# Antibody contacts on a helical face of a DUF721 protein

The helical face of this DUF721 domain-containing protein from Schleiferiaceae mixes nonpolar side chains with lysines and glutamates. A binder must cover the hydrophobic surface while leaving the neighbouring charges either paired or solvated. The binder here is an antibody Fv.

Target sequence: MKRKNELSLGEVLQLLKKKYGWGDKMMEVAAKNAWYRILGPVAQNHTINISYERQTLTIHLNSSVLREELWMYKEKLIKAINEEIGQEEIVVKNIVLL

Starting Fv: VH: EVQLVQSGAEVKKPGESLKISCKASGYTSEYDLIGWVRQMPGKGLEWMGIIDPDDSDTRYSPSFQGQVTISADKSISTAYLQWSSLKASDTAMYYCARKNIFYRYFEYWGQGTLVTVSS VL: DIQMTQSPSSLSASVGDRVTITCQASQDIDIYLNWYQQKPGKAPKLLIYDANSLQTGVPSRFSGSGSGTDFTLTISSLQPEDIATYYCQQLDLRWKATFGQGTKVEIK

Predicted starting complex, target first:
């Protein structure tokens, strides 16, 4: 006989994600990985530091030329990153290029 | 799979207008730009210009600024190269090529459109 | 504007030979140098992007190297189907592309 109010494994994992914040770390990893997948060698060569907090991906670049180019396409870059991550929820709302 | 299909060969006289097309088939994306490249008979590749079909932002090589018009219709995934008045020196093969806005290379190329301008 | 200078303009080699083509940029372009192959009567095809990255479906006998201003395309063992003209190319911030003048490769 099944217990009343039994949760599936997926529902338990979602509750643990929400309660303990491991989903935020997973979202950070996903956002960083998406950056490297989309930009490829460009990202590998020019990313000094990349951090993620409160749905903002902050990318410190060693090329002012690349920073200016990506600034022109910031909104498309945000969209491409979220598409690469593939989550229903928006993971990255803003990108800061330093 | 992305393919770029260009309009057919053209034979024209000096002074005539011409508009050739480059249609992207398969998956198309707001991240894709279309460039145009000229190859005169027996010569190398020359970049002419590039367009973002999403907002029609267009950039020309200095050698081609004012000589041609590049345009696009994103509703049918098509870019255009246009002359208002052809010259004999416009005789060449014309390629379209496609790049992602985040990459610094042209991954896909059309088959080419031969334009012949002669009296 | 960035100028791209290829060497040699043409070459003739035997099947199985190692072929080397060089490309020099007039200023530092980091790794952003591409190689295209154009067989007679055909559209160009991307071989190598970002100096040394092999495009999908390109035979492993092709390789690229270099950074800054000096770049090299190598064919480790020339094959008959490699008869083509090879172009180096860079693409700058404002979507301006510059091609080298091309290197015509023929079989002896």
């Amino acid at each position: 006989m099944k217990r009343k109010n039994e949760l599936s494994l997926g529902e338990v994992l979602q509750l643990l994600k929400k309660k303990y914040g491991w989903g935020d770390k997973m979202m950070e990893v996903a956002a960083k990985n998406a950056w490297y997948r989309i930009l490829g060698p460009v990202a590998q060569n020019h990313t000094i530091n990349i951090s993620y907090e409160r749905q903002t991906l902050t990318i410190h670049l060693n090329s002012s030329v690349l920073r200016e180019e990506l600034w022109m396409y910031k909104e498309k870059l945000i969209k491409a990153i979220n598409e690469e991550i593939g989550q229903e929820e928006i993971v990255v709302k803003n990108i800061v290029l330093l | 799979e992305v393919q770029l299909v260009q309009s057919g060969a053209e034979v024209k006289k000096p002074g005539e207008s011409l508009k050739i097309s480059c249609k992207a088939s398969g998956y198309t994306s707001e991240y894709d730009l279309i460039g145009w490249v000229r190859q005169m008979p027996g010569k190398g590749l020359e970049w002419m210009g590039i367009i973002d079909p999403d907002d029609s932002d267009t950039r020309y090589s200095p050698s081609f600024q004012g000589q041609v018009t590049i345009s696009a219709d994103k509703s049918i995934s098509t870019a255009y190269l246009q002359w208002s008045s052809l010259k004999a020196s416009d005789t060449a093969m014309y390629y379209c090529a496609r790049k992602n806005i985040f990459y610094r290379y042209f991954e896909y190329w059309g088959q080419g459109t031969l334009v012949t301008v002669s009296s | 504007d960035i100028q791209m200078t290829q060497s040699p303009s043409s070459l003739s080699a035997s099947v199985g030979d190692r072929v080397t083509i060089t490309c020099q940029a007039s200023q530092d372009i980091d790794i952003y140098l591409n190689w295209y192959q154009q067989k007679p009567g055909k559209a160009p095809k991307l071989l190598i992007y970002d100096a040394n990255s092999l495009q999908t479906g390109v035979p492993s006998r092709f390789s690229g190297s270099g950074s800054g201003t000096d770049f090299t395309l190598t064919i480790s063992s020339l094959q008959p189907e490699d008869i083509a003209t090879y172009y180096c190319q860079q693409l700058d911030l404002r979507w301006k592309a510059t091609f080298g003048q091309g290197t015509k490769v023929e079989i002896k």

All structures and binding outcomes are computed by a model, with none measured. Numbering is sequential along each chain, without an antibody numbering scheme. H: and L: mark the binder's heavy and light chains, and target residues have no prefix. Each candidate is made from, and compared with, the best design so far, called the reference.

## CDR-L3 and the heavy-chain contacts along the Y73–E83 helix

L:R94→F gives a poorer predicted binder than the starting Fv, which remains the reference. The CDR-L3 arginine has no persistent contact with the target, yet with phenylalanine the complex cannot be modelled reliably. The starting contacts do not explain the loss.

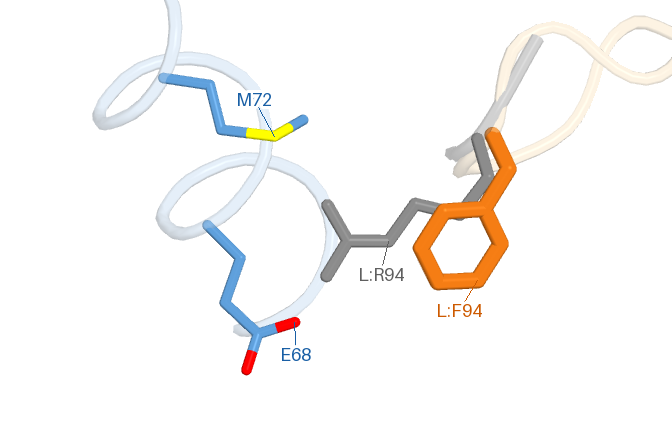
L:R94→F beside target E68 and M72, with the old side chain in gray, the new one in orange and target residues in blue. The close-ups each come from a single predicted structure, whose polar contacts are dashed; some don't hold up in repeat predictions, and the text doesn't count them.

H:Y31→A comes out far behind in the prediction and is discarded. In the reference, this CDR-H1 tyrosine lies against K76, A80 and E83 and hydrogen-bonds to E83 and the A80 backbone. The alanine candidate has no dependable binding geometry, probably because a methyl group replaces neither the ring's surface nor the hydroxyl's bonding.

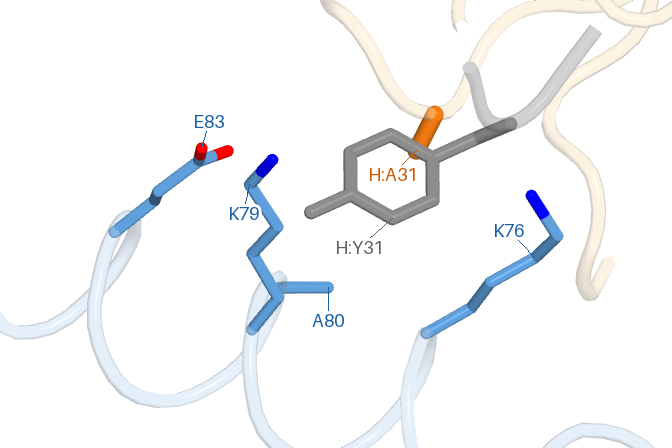
H:Y31→A with target K76, K79, A80 and E83.

L:R94→I is greatly inferior by the score, and the reference stands. As with phenylalanine, no steady contact is removed, but the placement of the Fv becomes uncertain. Since both aromatic and aliphatic replacements fare badly, the arginine may contribute through its charge or its influence on loop shape.

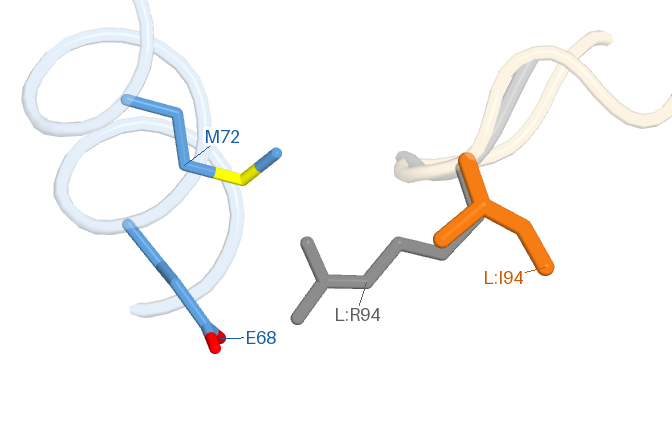
L:R94→I with target E68 and M72.

L:W95→L is expected to enhance affinity and becomes the reference. The CDR-L3 tryptophan rests against Y73 and hydrogen-bonds to it, whereas leucine only grazes that residue. The candidate thus improves while giving up contact, a result the local interactions do not account for.

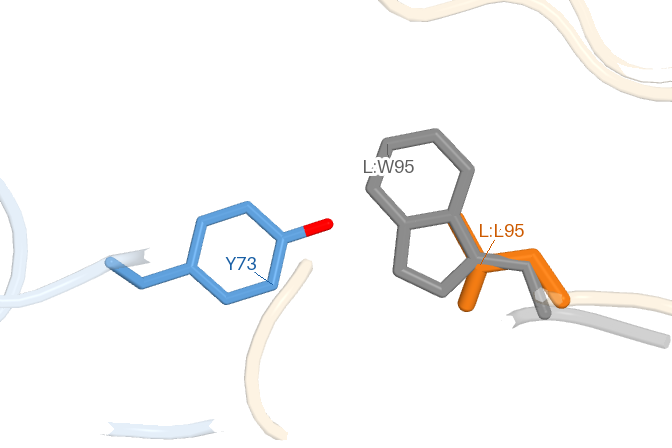
L:W95→L with target Y73.

H:Y31→S/H:D54→G is a much poorer predicted binder and is not kept. Serine makes only glancing contact with A80 and E83, and glycine removes a CDR-H2 salt bridge to K76. H:D55 pairs with K76 instead and H:F102 gains packing, but hydrogen bonds from H:E30 to K76 and from H:Y103 to I38 disappear. The earlier alanine result suggests that losing the tyrosine contributes, although this candidate does not separate the mutations.

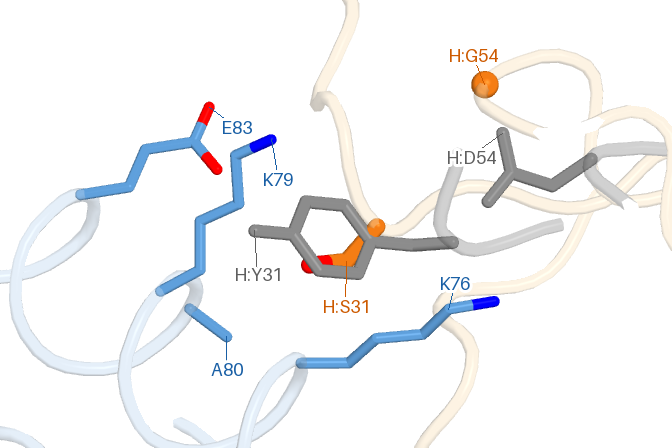
H:Y31→S/H:D54→G with target K76, K79, A80 and E83.

L:R94→F, now made alongside L:L95, falls far behind in the prediction. The arginine again has no stable partner, and the phenylalanine candidate again yields no trustworthy complex. Changing the neighbour does not make this mutation acceptable, so L:R94 stays.

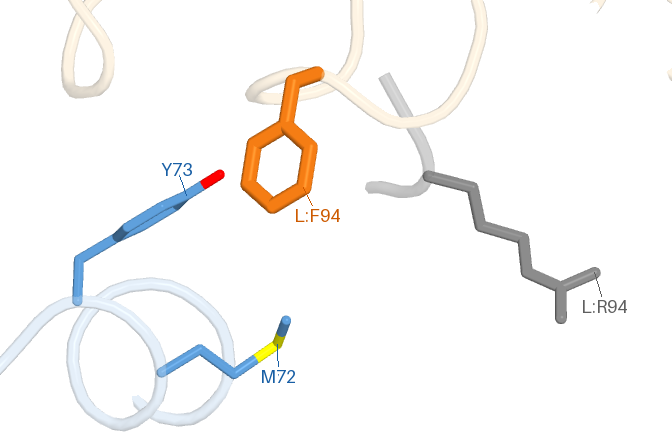
L:R94→F laid onto the reference pose, with target M72 and Y73.

## CDR-H3 and CDR-L1 across the hydrophobic patch

H:F102→M is expected to reduce affinity sharply and is rejected. The CDR-H3 phenylalanine sits among I38, K76, L77 and A80, bridging separate target helices. With methionine, the model finds no convincing arrangement. Hydrophobicity alone seems insufficient here, and a flat, rigid ring may fill the space better than a flexible chain.

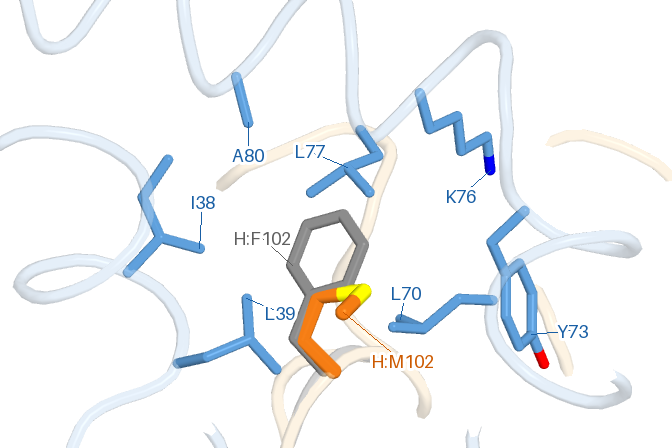
H:F102→M laid onto the reference pose, with target I38, L39, L70, Y73, K76, L77 and A80.

H:I101→L/H:Y103→K comes out ahead in the prediction, and both mutations are carried forward. Leucine preserves the packing of isoleucine against Y73 and K76. Lysine keeps the tyrosine's hydrogen bond to the I38 backbone and also reaches the backbone of R37. These residues end a helix, where exposed carbonyls plausibly favor a positive charge. Elsewhere, L:D50 meets P41, while H:E30 loses its backbone bond to K76 and H:F102 leaves A80. Neither mutation can be credited alone.

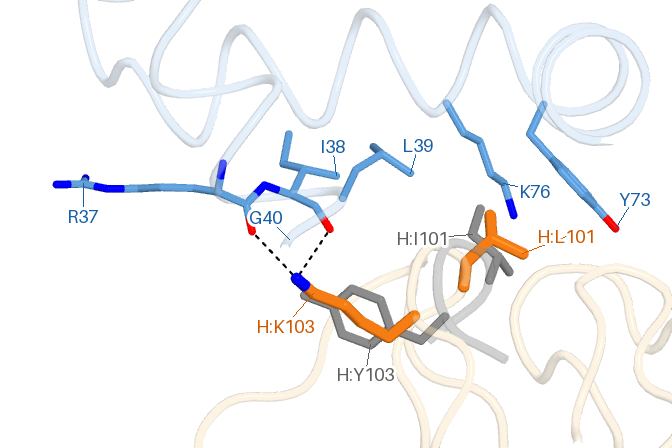
H:I101→L/H:Y103→K with target R37, I38, L39, G40, Y73 and K76.

L:D30→I/L:L95→W is a better predicted binder and takes over as the reference. In CDR-L1, isoleucine gives up the aspartate's hydrogen bond to H46 and merely brushes N45 and H46. The restored tryptophan lies against Y73, where leucine had no lasting contact. H:D57 gains a hydrogen bond to Y73 and H:E30 recovers its backbone bond to K76, while H:R104 loses its salt bridge to E69. Because leucine was previously preferred at L:95, either the L:30 mutation outweighs the reversal or that preference depends on the surrounding sequence.

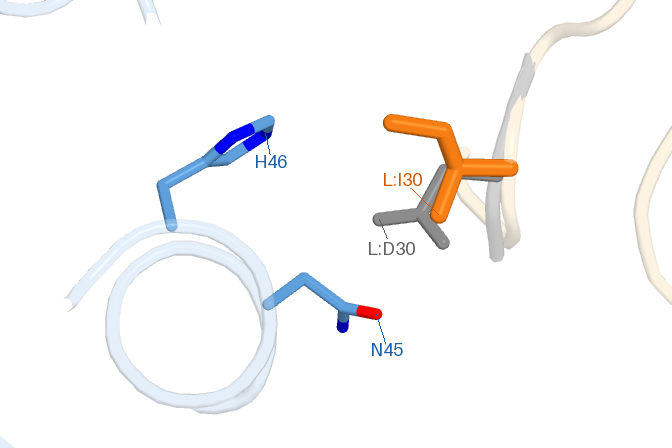
L:D30→I with target N45 and H46, the old binder laid onto the new pose.

H:F102→Y/L:Y32→L is far inferior by the score and is dropped. In the reference, H:F102 contacts I38, L39, L70, K76 and L77, while L:Y32 covers V42 and H46 and hydrogen-bonds to the histidine. The candidate's geometry is too uncertain to assign contacts. A hydroxyl in a largely nonpolar pocket could be costly, as could the loss of the light-chain ring and its hydrogen bond.

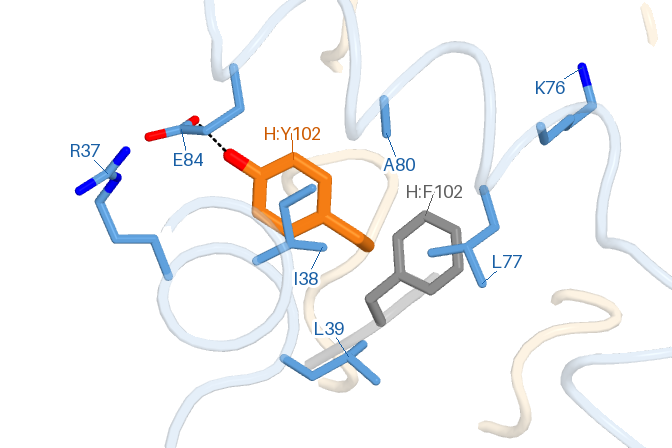
H:F102→Y with target residues including I38, L39, K76, L77 and A80.

## The heavy-chain rim around K76

H:E30→N/H:L101→Y is expected to reduce affinity greatly, leaving the reference unchanged. The glutamate forms a salt bridge with K79 and a backbone hydrogen bond to K76, whereas asparagine holds no consistent contact. Tyrosine still lies against Y73 and K76, but the Fv shifts, breaking the H:D54 salt bridge to K76 and the H:D57 hydrogen bond to Y73. Any relief of repulsion between H:E30 and nearby E83 appears too small to offset these losses.

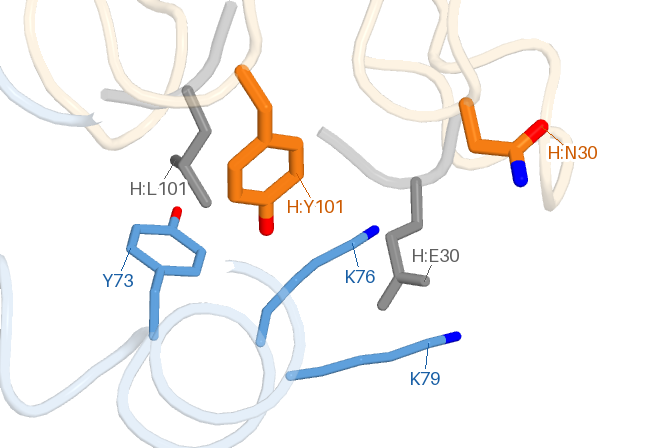
H:E30→N/H:L101→Y with target Y73, K76 and K79.

H:Y31→W/H:L101→W comes out far behind in the prediction and is set aside. H:W31 adds contact with K79 and still hydrogen-bonds to E83, but lacks the tyrosine's bond to the A80 backbone. H:W101 meets Y73 and K76 as leucine does. Although H:R104 regains its salt bridge to E69, H:E30 and H:D54 lose some of their contacts around K76 and K79. The larger rings may crowd this polar rim, but their separate effects are unknown.

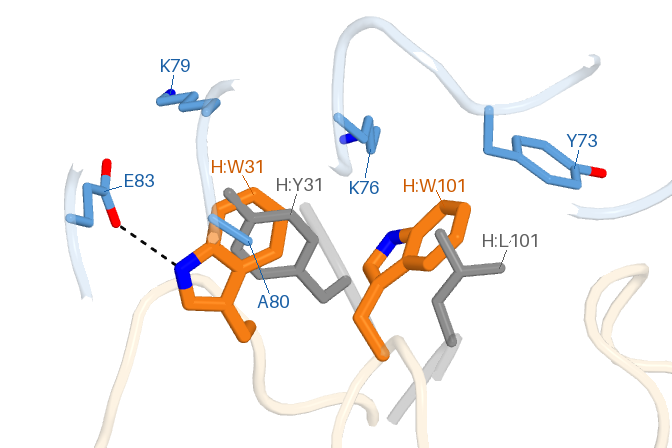
H:Y31→W/H:L101→W with target Y73, K76, K79, A80 and E83.

## CDR-H3 and CDR-L1 against the R37–H46 segment

H:K103→S/L:Y32→F gives a much poorer predicted binder and is not retained. The reference uses these side chains to hydrogen-bond to the R37 and I38 backbone and to H46, respectively, and the candidate cannot be placed with confidence. Serine is probably too short to match the lysine's reach, and phenylalanine lacks the tyrosine's hydroxyl. Either loss could be responsible.

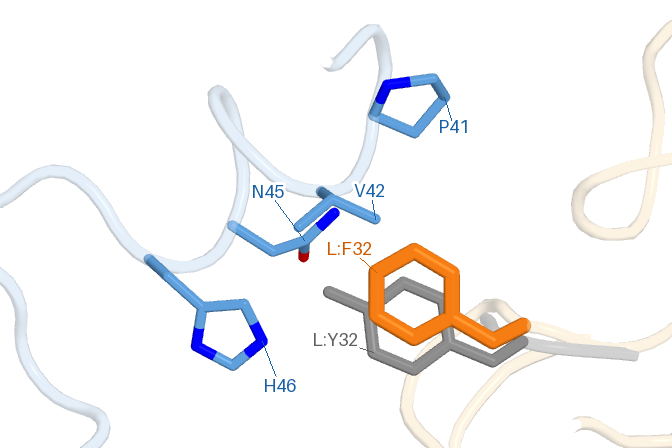
L:Y32→F laid onto the reference pose, with target P41, V42, N45 and H46.

By the score, H:F102→Y/H:R104→E is greatly inferior, and neither mutation is adopted. The phenylalanine occupies the hydrophobic pocket and the arginine leans on V42, but no reliable complex emerges for their replacements. Both candidates carrying H:Y102 fare badly, consistent with an unwelcome hydroxyl, though neither isolates it. Glutamate may also be repelled by E69, the arginine's former partner.

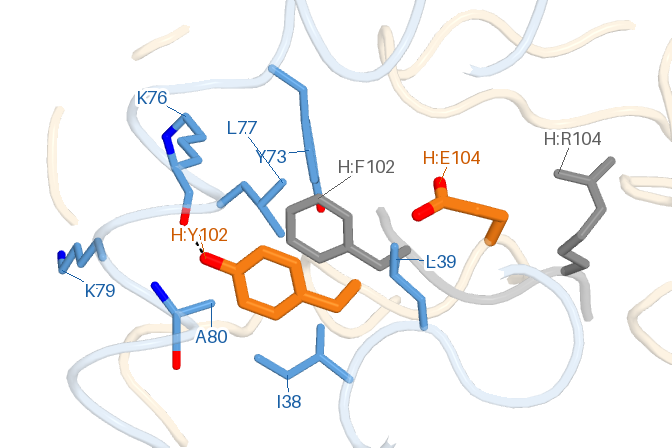
H:F102→Y/H:R104→E with target I38, L39, Y73, K76, L77, K79 and A80.

H:R104→M is superior by the score and becomes the reference. Both side chains contact V42, and the arginine being replaced no longer pairs with E69. Methionine plausibly covers the valine without the cost of partly burying an unpaired charge. Nearby, L:L93 gains contact with V42 and H46, and H:F102 exchanges its K76 contact for A80.

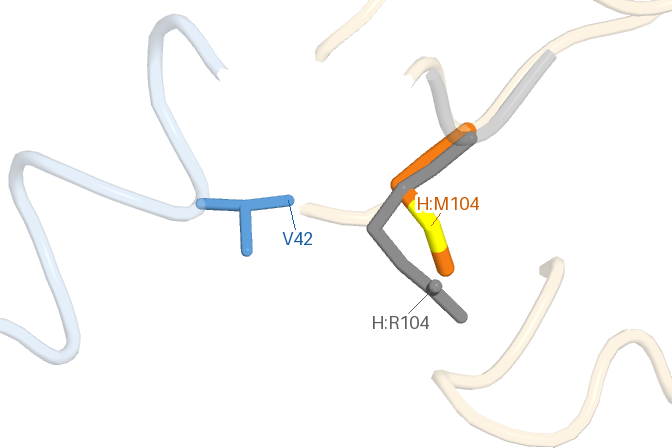
H:R104→M with target V42.

## The assembled interface

The best design overall carries H:I101→L/H:Y103→K/H:R104→M/L:D30→I, with L:W95 back to its starting identity. It is a far better predicted binder than the starting Fv, and its interface is modelled with confidence.

Final Fv: VH: EVQLVQSGAEVKKPGESLKISCKASGYTSEYDLIGWVRQMPGKGLEWMGIIDPDDSDTRYSPSFQGQVTISADKSISTAYLQWSSLKASDTAMYYCARKNLFKMYFEYWGQGTLVTVSS VL: DIQMTQSPSSLSASVGDRVTITCQASQDIIIYLNWYQQKPGKAPKLLIYDANSLQTGVPSRFSGSGSGTDFTLTISSLQPEDIATYYCQQLDLRWKATFGQGTKVEIK

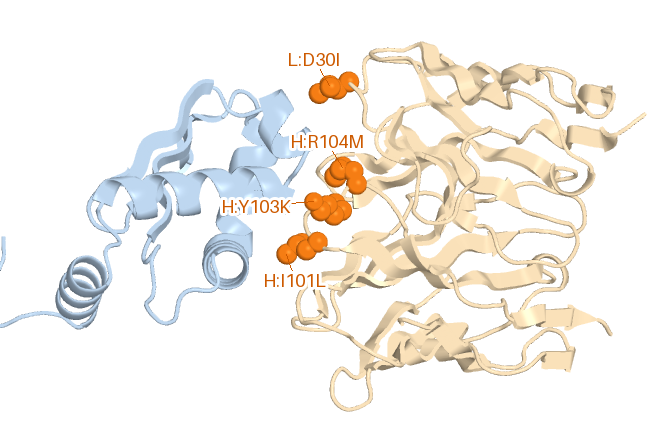
The whole final complex, with the target in pale blue, the binder in pale orange and side chains that differ from the start as orange spheres.

In this complex, L:R94 lies against V65 and forms salt bridges with E68 and E69. This may explain its sensitivity to mutation, although those contacts are not steady in the references where it was replaced.

The predictions favor a hydrophobic centre surrounded by matched polar groups. The centre calls for phenylalanine at H:102, among I38, L39, L70, L77 and A80, with methionine at H:104 over V42. A medium-sized aliphatic residue at H:101 appears to suit Y73 and K76. Tyrosine is favored at H:31, where it combines packing with hydrogen bonds to A80 and E83, and arginine is favored at L:94.

Evidence from paired mutations more tentatively supports lysine at H:103 for the R37 and I38 backbone, tyrosine at L:32 for H46, and acidic residues at H:30 and H:54 for K79 and K76. Isoleucine is accommodated at L:30, and either leucine or tryptophan can serve at L:95. The predictions disfavor shrinking H:31, putting methionine at H:102 or making L:94 hydrophobic. With less certainty, they also argue against a hydroxyl at H:102, bulky rings at H:101 and a negative charge at H:104.